The target is a non-heme iron oxygenase ferredoxin subunit from Alphaproteobacteria: MAQIEGAFQRVARADELAEGAQRLIEVAGQRLLLCRSEGQVFAVQNRCTHDHEQLAGGVVRKCTIVCPYHGARFSLKTGAPFGPPAFEPLDTFPVREIDGHIEVGTAPTGR

The starting binder is a nanobody, numbered sequentially along its chain: DVQLVESGGGLVQAGGSLGLSCAASGTISDDYFAGWYRQAPGKQREMVATSFSDDLTIYADSAKGRFTISRDNAKNTVYLQMNSLKPEDTAVYYCNYFVFLSEDESDNYWGQGTQVTVSS

This is the structural model for those sequences.
């Protein structure tokens, strides 16, 4: 059973985030990217660990986000990079869907 | 297992052109990202161009207008046409296939690289 760490913040209606879509959100002062892929919703830091540019505007596919600037690729599930040019993972954040809404935890997963 | 073979590198004068190709051997699903990355001495590897399975392409700013990525899915081959080459394009060029094998399984394949040297 996953332990709940910190509070959750309601960020969007579930029906407003289509497959492959992304939405820039702010949770507790942090800029996060909300993505739907393969029916699941993920929240990751918006800052690419390779070039520190935004991930928003990149390609979301197969639970993977591709940075629009230098093509760094990351797992939306774990934040793990898929090799060059990125070598450091993204922070990921807990996500839940409750009563037709998406809520995001304020603390990174695994901290 | 998938093996990638790059070809087409070499030495060229500034303003010249080179075509790179990368043939993938072995079984590949039709669901993949294929692209070209490069690494100059002392620098991190960077994307040059990526072609997605749905024909979307993206280019690094340094490549736009000069380089063209294309592919032939029947031959499992991706190409990079490089025109108007500059000394700054000197690097080892790597092809990359990121292949989606199943719902939760993927593999990332890199070629061994081909040297491109652009003389002034």
């Amino acid at each position: 059973m996953a332990q709940i760490e910190g509070a959750f913040q309601r960020v969007a209606r579930a029906d407003e985030l289509a497959e492959g879509a992304q939405r820039l959100i702010e949770v507790a002062g942090q800029r996060l990217l909300l993505c739907r892929s393969e029916g699941q919703v993920f929240a990751v830091q918006n800052r690419c660990t390779h070039d520190h540019e935004q991930l928003a505007g990149g390609v979301v596919r197969k639970c993977t986000i591709v940075c629009p600037y230098h093509g760094a690729r990351f797992s939306l599930k774990t934040g793990a990079p898929f090799g060059p040019p990125a070598f450091e993972p993204l922070d990921t954040f807990p996500v839940r869907e409750i009563d037709g809404h998406i809520e995001v935890g304020t603390a990174p997963t695994g901290r | 297992d998938v093996q990638l073979v790059e070809s087409g590198g070499g030495l060229v004068q500034a303003g010249g052109s080179l075509g790179l190709s990368c043939a993938a051997s072995g079984t590949i699903s039709d669901d993949y990202f294929a692209g070209w990355y490069r690494q100059a001495p002392g620098k991190q590897r960077e994307m040059v161009a990526t072609s997605f399975s749905d024909d979307l392409t993206i280019y690094a700013d340094s490549a736009k207008g000069r380089f063209t990525i294309s592919r032939d899915n029947a031959k499992n081959t991706v190409y990079l046409q490089m025109n108007s080459l500059k000394p700054e394009d000197t690097a080892v060029y790597y092809c990359n296939y990121f292949v989606f094998l199943s719902e939760d399984e993927s593999d990332n394949y890199w070629g061994q690289g081909t040297q491109v040297t652009v003389s002034s």

The site spans target strand residues V59, R61, T64, V66, G71 and R73, and loop residues H50, K62, P68, H70, K77, F82, P84 and P85. All structures and binding effects here are computed, not measured. Each mutant is built on the incumbent, the best design so far, and every mutation is in the binder.

## Mutant 1: S53V/F98Y

S53 in CDR2 hydrogen-bonds to target R61, and F98 in CDR3 rests on target F82. Scoring places S53V/F98Y below the incumbent in predicted binding. The model finds no reliable pose. Valine removes a hydroxyl and tyrosine adds one to a greasy contact, and either could be responsible.

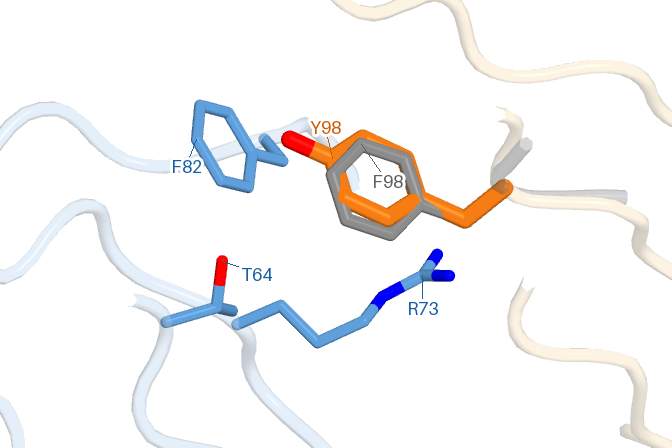
F98Y near target T64, R73 and F82, with the old side chain gray, the new one orange and target residues blue. The close-ups each come from a single predicted structure, whose polar contacts are dashed; the discussion ignores those that don't recur across predictions.

## Mutant 2: N108W

N108 in CDR3 hydrogen-bonds to the backbone of target F82. Benchmarked against the incumbent, N108W ranks lower for predicted binding. Its placement is uncertain, but a bulky indole probably makes a poor substitute for a small polar group here.

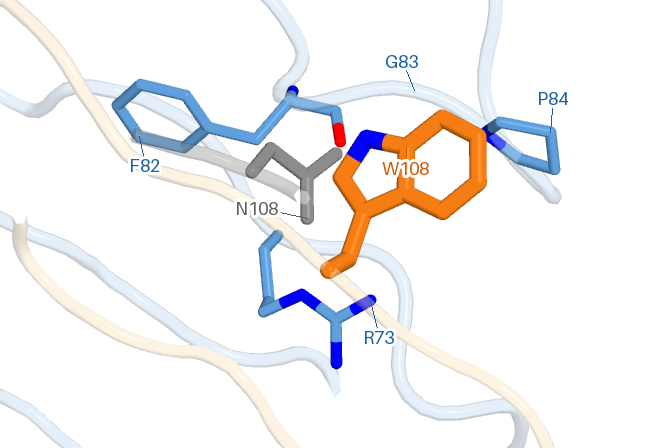
N108W near target R73, F82 and P84.

## Mutant 3: S102D

S102 in CDR3 has no lasting contact with the target. The model's verdict on S102D is essentially unaltered binding. The aspartate finds no partner either, although binder D104 now lies against target K77. Added negative charge seems to do little without something to pair with.

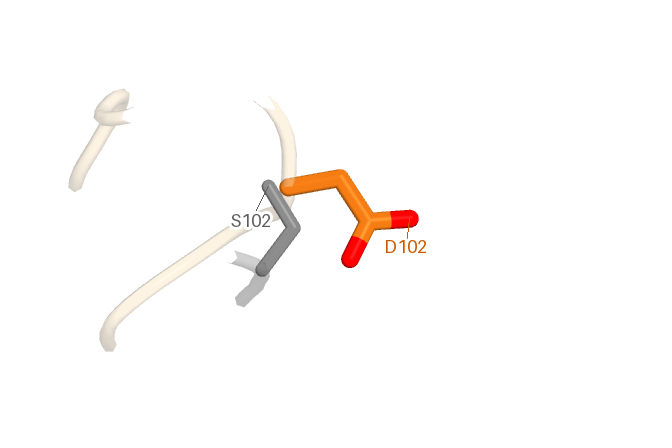
S102D, with no target residue close enough to draw.

## Mutant 4: F98L

This time the ring of F98, resting on target F82, is the only thing replaced. The predicted affinity of F98L is higher than the incumbent's. Leucine keeps the F82 contact and also touches target R73, which gains a hydrogen bond from binder Y37, while binder F52 leaves target V66. A smaller, branched hydrophobe may fit better between F82 and R73. F98L is carried forward.

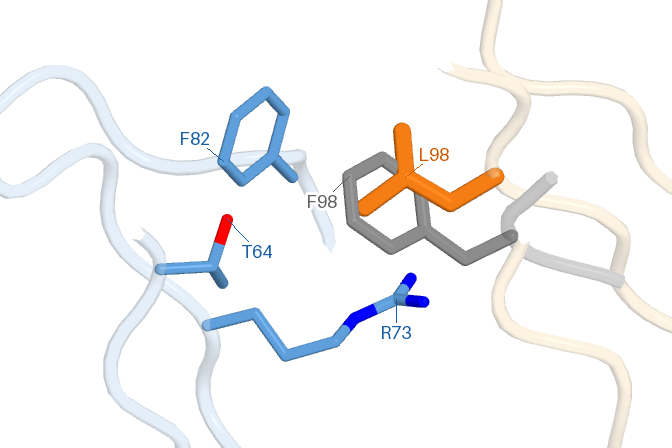
F98L near target T64, R73 and F82.

## Mutant 5: F52Y/F100Y

F52 in CDR2 lies against target R61, and F100 in CDR3 against target K62. F52Y/F100Y is expected to leave binding about as it is. Both rings keep their partners, Y52 also reaches K62, and Y100 hydrogen-bonds to target T64. However, binder F33 loses R61 and T64, and the salt bridge to R61 passes from binder D54 to D55. The gains and losses may cancel, and the incumbent stays.

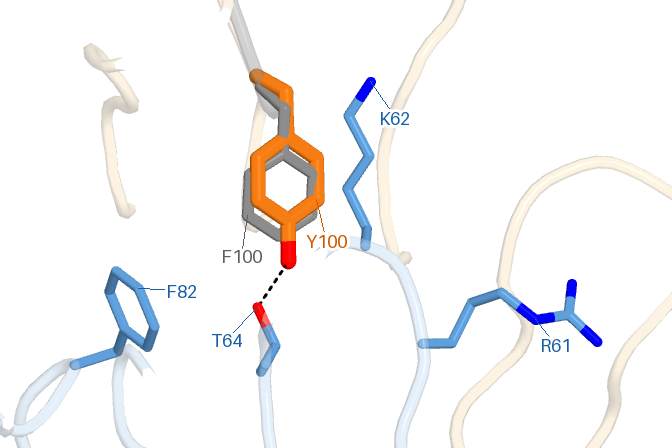
F100Y near target R61, K62, T64 and F82.

## Mutant 6: N96W/N108I

In CDR3, N96 hydrogen-bonds to target R73 and N108 to the backbone of target F82. The modelled grip of N96W/N108I is far looser than before, and no dependable pose emerges. Replacing both amides with hydrophobic groups plausibly strands their polar partners, though the two effects cannot be separated.

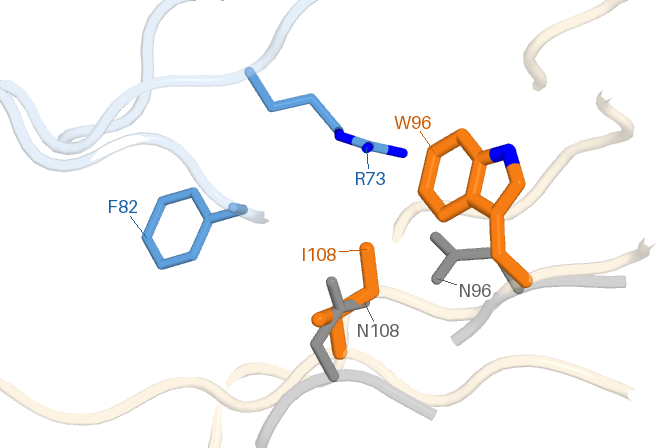
N96W and N108I near target R73 and F82.

## Mutant 7: L101I/N108D

L101 in CDR3 has no regular partner, while N108 bonds to the backbone of target F82. Scoring puts L101I/N108D above the incumbent in predicted binding. I101 remains unengaged, but D108 forms a salt bridge with target R73. Binder F33 and Y37 settle against target V59 and G71, respectively. Binder Y37, R45 and D54 give up their links to target R73, P84 and R61. The new charge pair is the likeliest explanation, though neither mutation is tested alone. Both are carried forward.

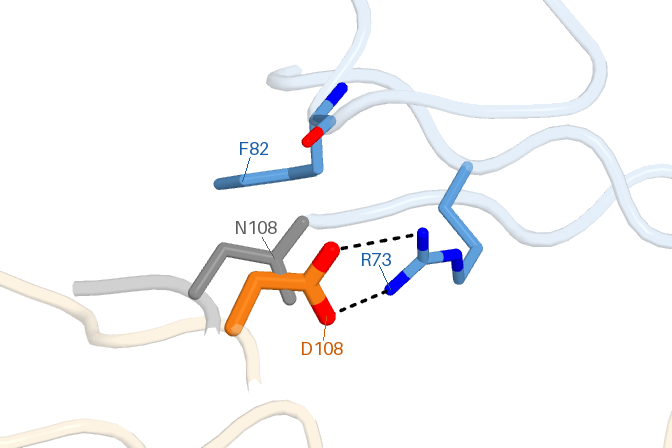
N108D near target R73 and F82.

## Mutant 8: V99L/S106A

In CDR3, V99 makes no consistent contact and S106 only grazes target F82. Against the incumbent, V99L/S106A ranks about equally for predicted binding. L99 stays out of the interface, A106 sits on F82, and binder L98 regains its intermittent contact with target R73. These additions seem too small to matter, and neither mutation is kept.

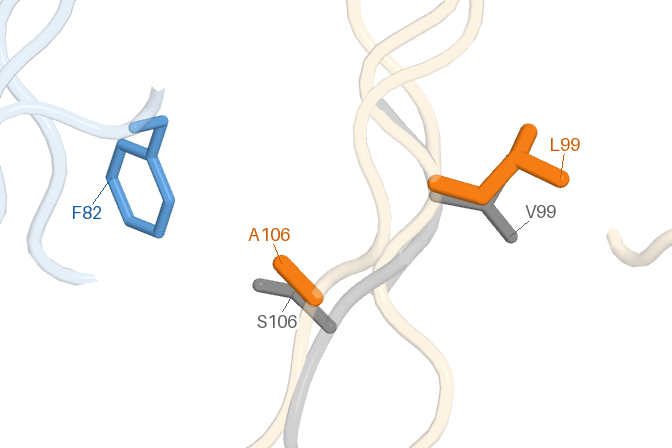
V99L and S106A near target F82.

## Mutant 9: F33L/D108L

F33 in CDR1 covers target V59, R61, T64 and V66, and D108 pairs with target R73. For F33L/D108L, the model reports severely impaired binding and cannot place the binder convincingly. Losing a broad aromatic face, a salt bridge or both could explain the drop.

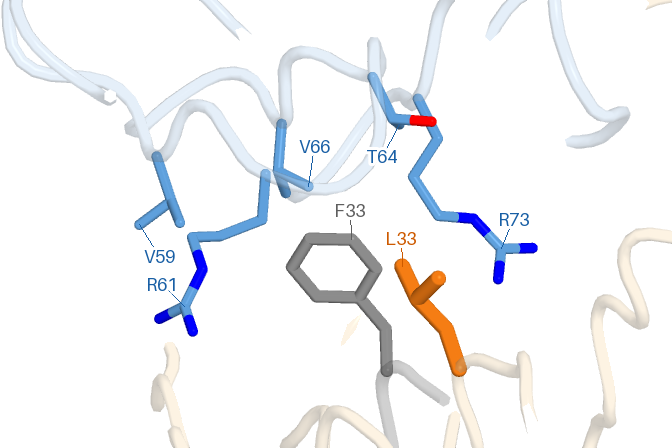
F33L near target V59, R61, T64, V66 and R73.

## Mutant 10: E103D

E103 in CDR3 holds target K77 through a backbone hydrogen bond and a salt bridge. The computed affinity of E103D is about the same as the incumbent's. The shorter acid keeps the backbone bond but loses the salt bridge, suggesting that this charge pair adds little. E103 stays.

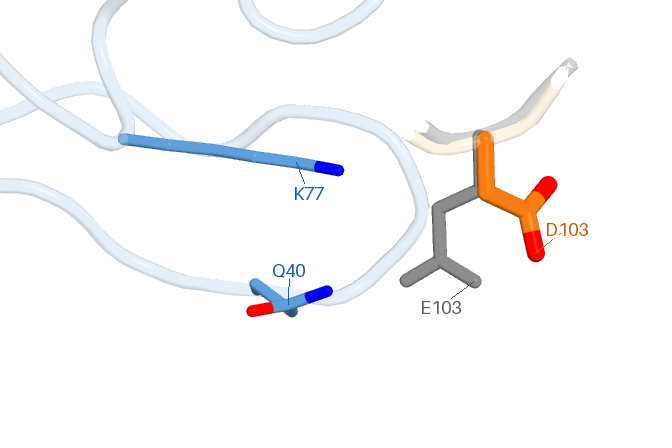
E103D near target Q40 and K77.

## Mutant 11: S106A

S106, which just brushes target F82, now changes on its own. S106A is expected to make no real difference to binding. Alanine again sits on F82, while binder L98 and W110 add contacts with target R73 and P84. As in mutant 8, extra contact brings no predicted gain, so serine remains.

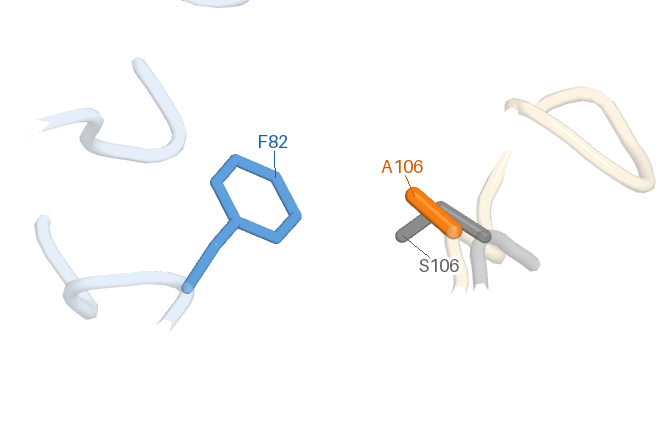
S106A near target F82.

## Mutant 12: F100L/S106P

F100 lies across target K62 and T64, with S106 at the edge of target F82. The predicted grip of F100L/S106P is much looser than before. L100 keeps only K62, and P106 meets F82. Binder L98 picks up target R73, but F52 loses target K62, I58 loses target V66, and the backbone of E103 lets go of target K77. Proline may distort CDR3, or leucine may cover too little surface.

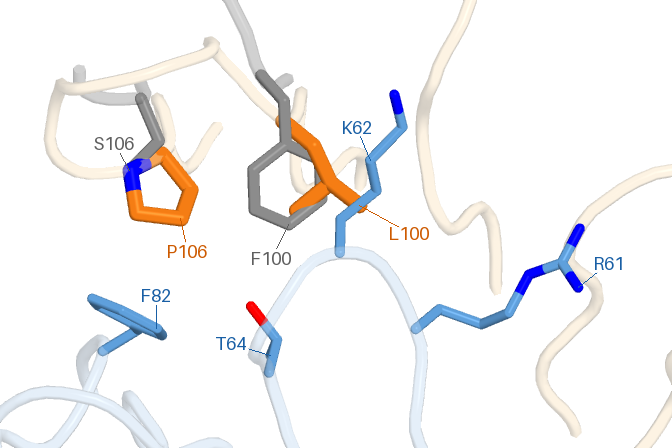
F100L and S106P near target R61, K62, T64 and F82.

## Mutant 13: F33T

F33 spans target V59, R61, T64 and V66. Scoring places F33T below the incumbent in predicted binding. Threonine holds none of these contacts. Binder F52 shifts from target K62 to V59 and V66, and binder R45 regains target P84, while binder D31 and M47 lose packing against target K62 and H70. This single mutation suggests that a small polar residue cannot replace the ring's coverage.

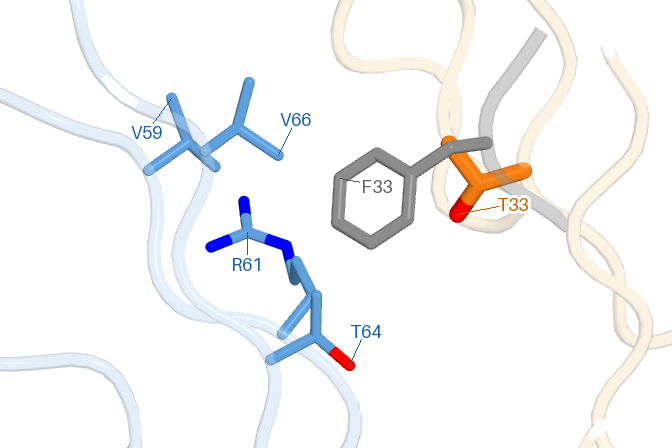
F33T near target V59, R61, T64 and V66.

## Mutant 14: D31W/F33Q

D31 in CDR1 touches target K62 and forms a salt bridge with it, while F33 covers the neighboring strand surface. Compared with the incumbent, D31W/F33Q ranks far lower for predicted binding. There is no trustworthy pose to inspect. The result fits the earlier losses when F33 is replaced, but removing the acid or adding tryptophan's bulk may also contribute.

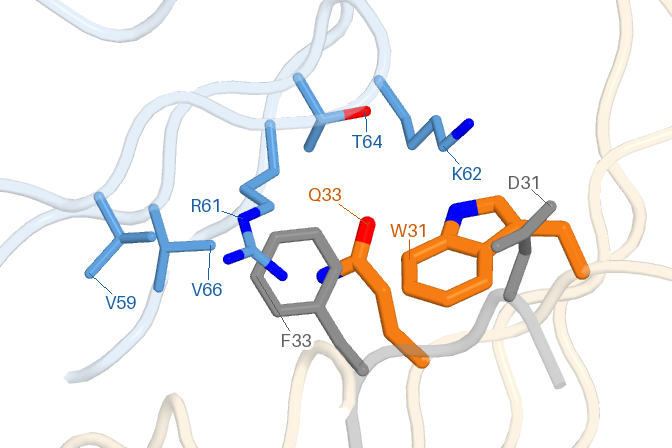
D31W and F33Q near target V59, R61, K62, T64 and V66.

## Mutant 15: I58R

I58 in CDR2 nestles against target V59 and V66. For I58R, the model indicates greatly impaired binding. Arginine retains only V59. Binder F33 loses V59, and binder F52 trades its packing on target R61 and K62 for the two valines and a backbone hydrogen bond to R61. A long cation probably suits neither this hydrophobic patch nor the positive charges nearby.

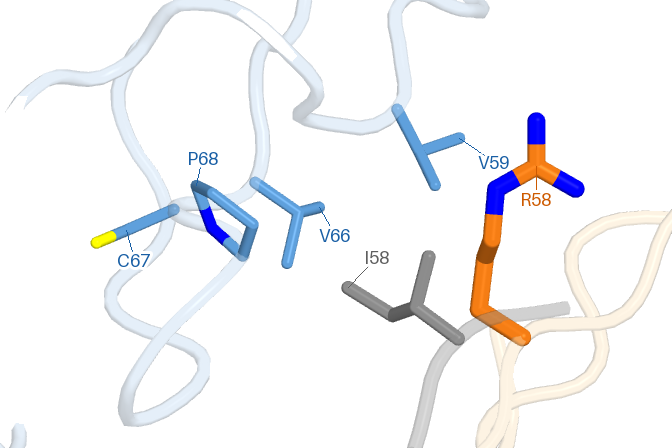
I58R near target V59, V66 and P68.

## Mutant 16: S53D

S53 began bonded to target R61 but has no persistent contact in the incumbent. The predicted affinity of S53D is higher than the incumbent's. D53 lies against target K62, as binder F33 now does, and binder F52 gains target V59 and V66. Binder D31, F33 and M47 lose packing on target K62, V59 and H70, respectively. D53 forms no salt bridge, but an acid near R61 and K62 plausibly helps through longer-range attraction. S53D is kept.

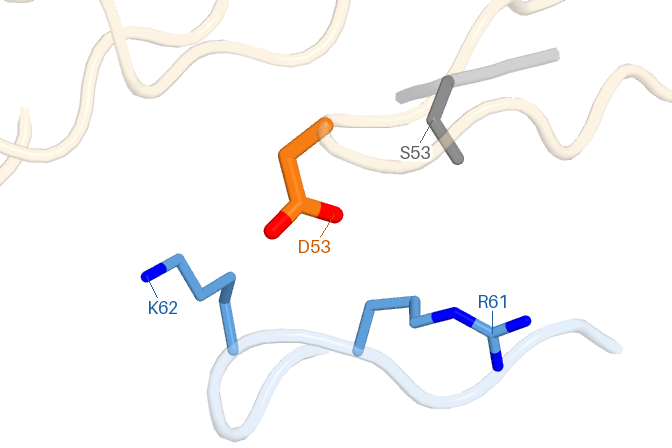
S53D near target R61 and K62, with the old binder laid onto the new pose.

## What the predictions favor

The best design overall carries S53D/F98L/L101I/N108D: DVQLVESGGGLVQAGGSLGLSCAASGTISDDYFAGWYRQAPGKQREMVATSFDDDLTIYADSAKGRFTISRDNAKNTVYLQMNSLKPEDTAVYYCNYLVFISEDESDDYWGQGTQVTVSS

It is predicted to bind far better than the starting nanobody, with moderate confidence in the modelled interface.

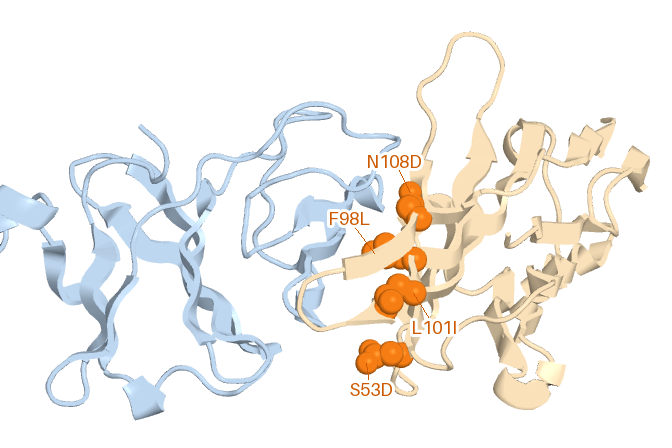
The final complex, with the target pale blue, the binder pale orange and side chains that differ from the start shown as orange spheres.

The predictions favor acids placed beside the target's positive charges. Binder D31, D53 and D54 gather around target R61 and K62, D104 pairs with target K77, and D108 joins N96 at target R73. An acid without a partner, as at binder position 102, brings no predicted benefit.

They also favor hydrophobes of the right shape: phenylalanine at binder position 33 over the target strands, isoleucine at 58 by target V59, and leucine at 98 against target F82. Binder positions 52 and 100 accommodate either phenylalanine or tyrosine. Framework residues Y37, Q44, R45, M47 and W110 complete the interface around target H50, H70, G71 and P84, though none is varied here.

The changes to avoid, on these predictions, are shrinking binder F33, putting arginine at 58 and making 108 hydrophobic. The paired changes D31W/F33Q, N96W/N108I and F100L/S106P also fare very poorly, without showing which mutation is responsible.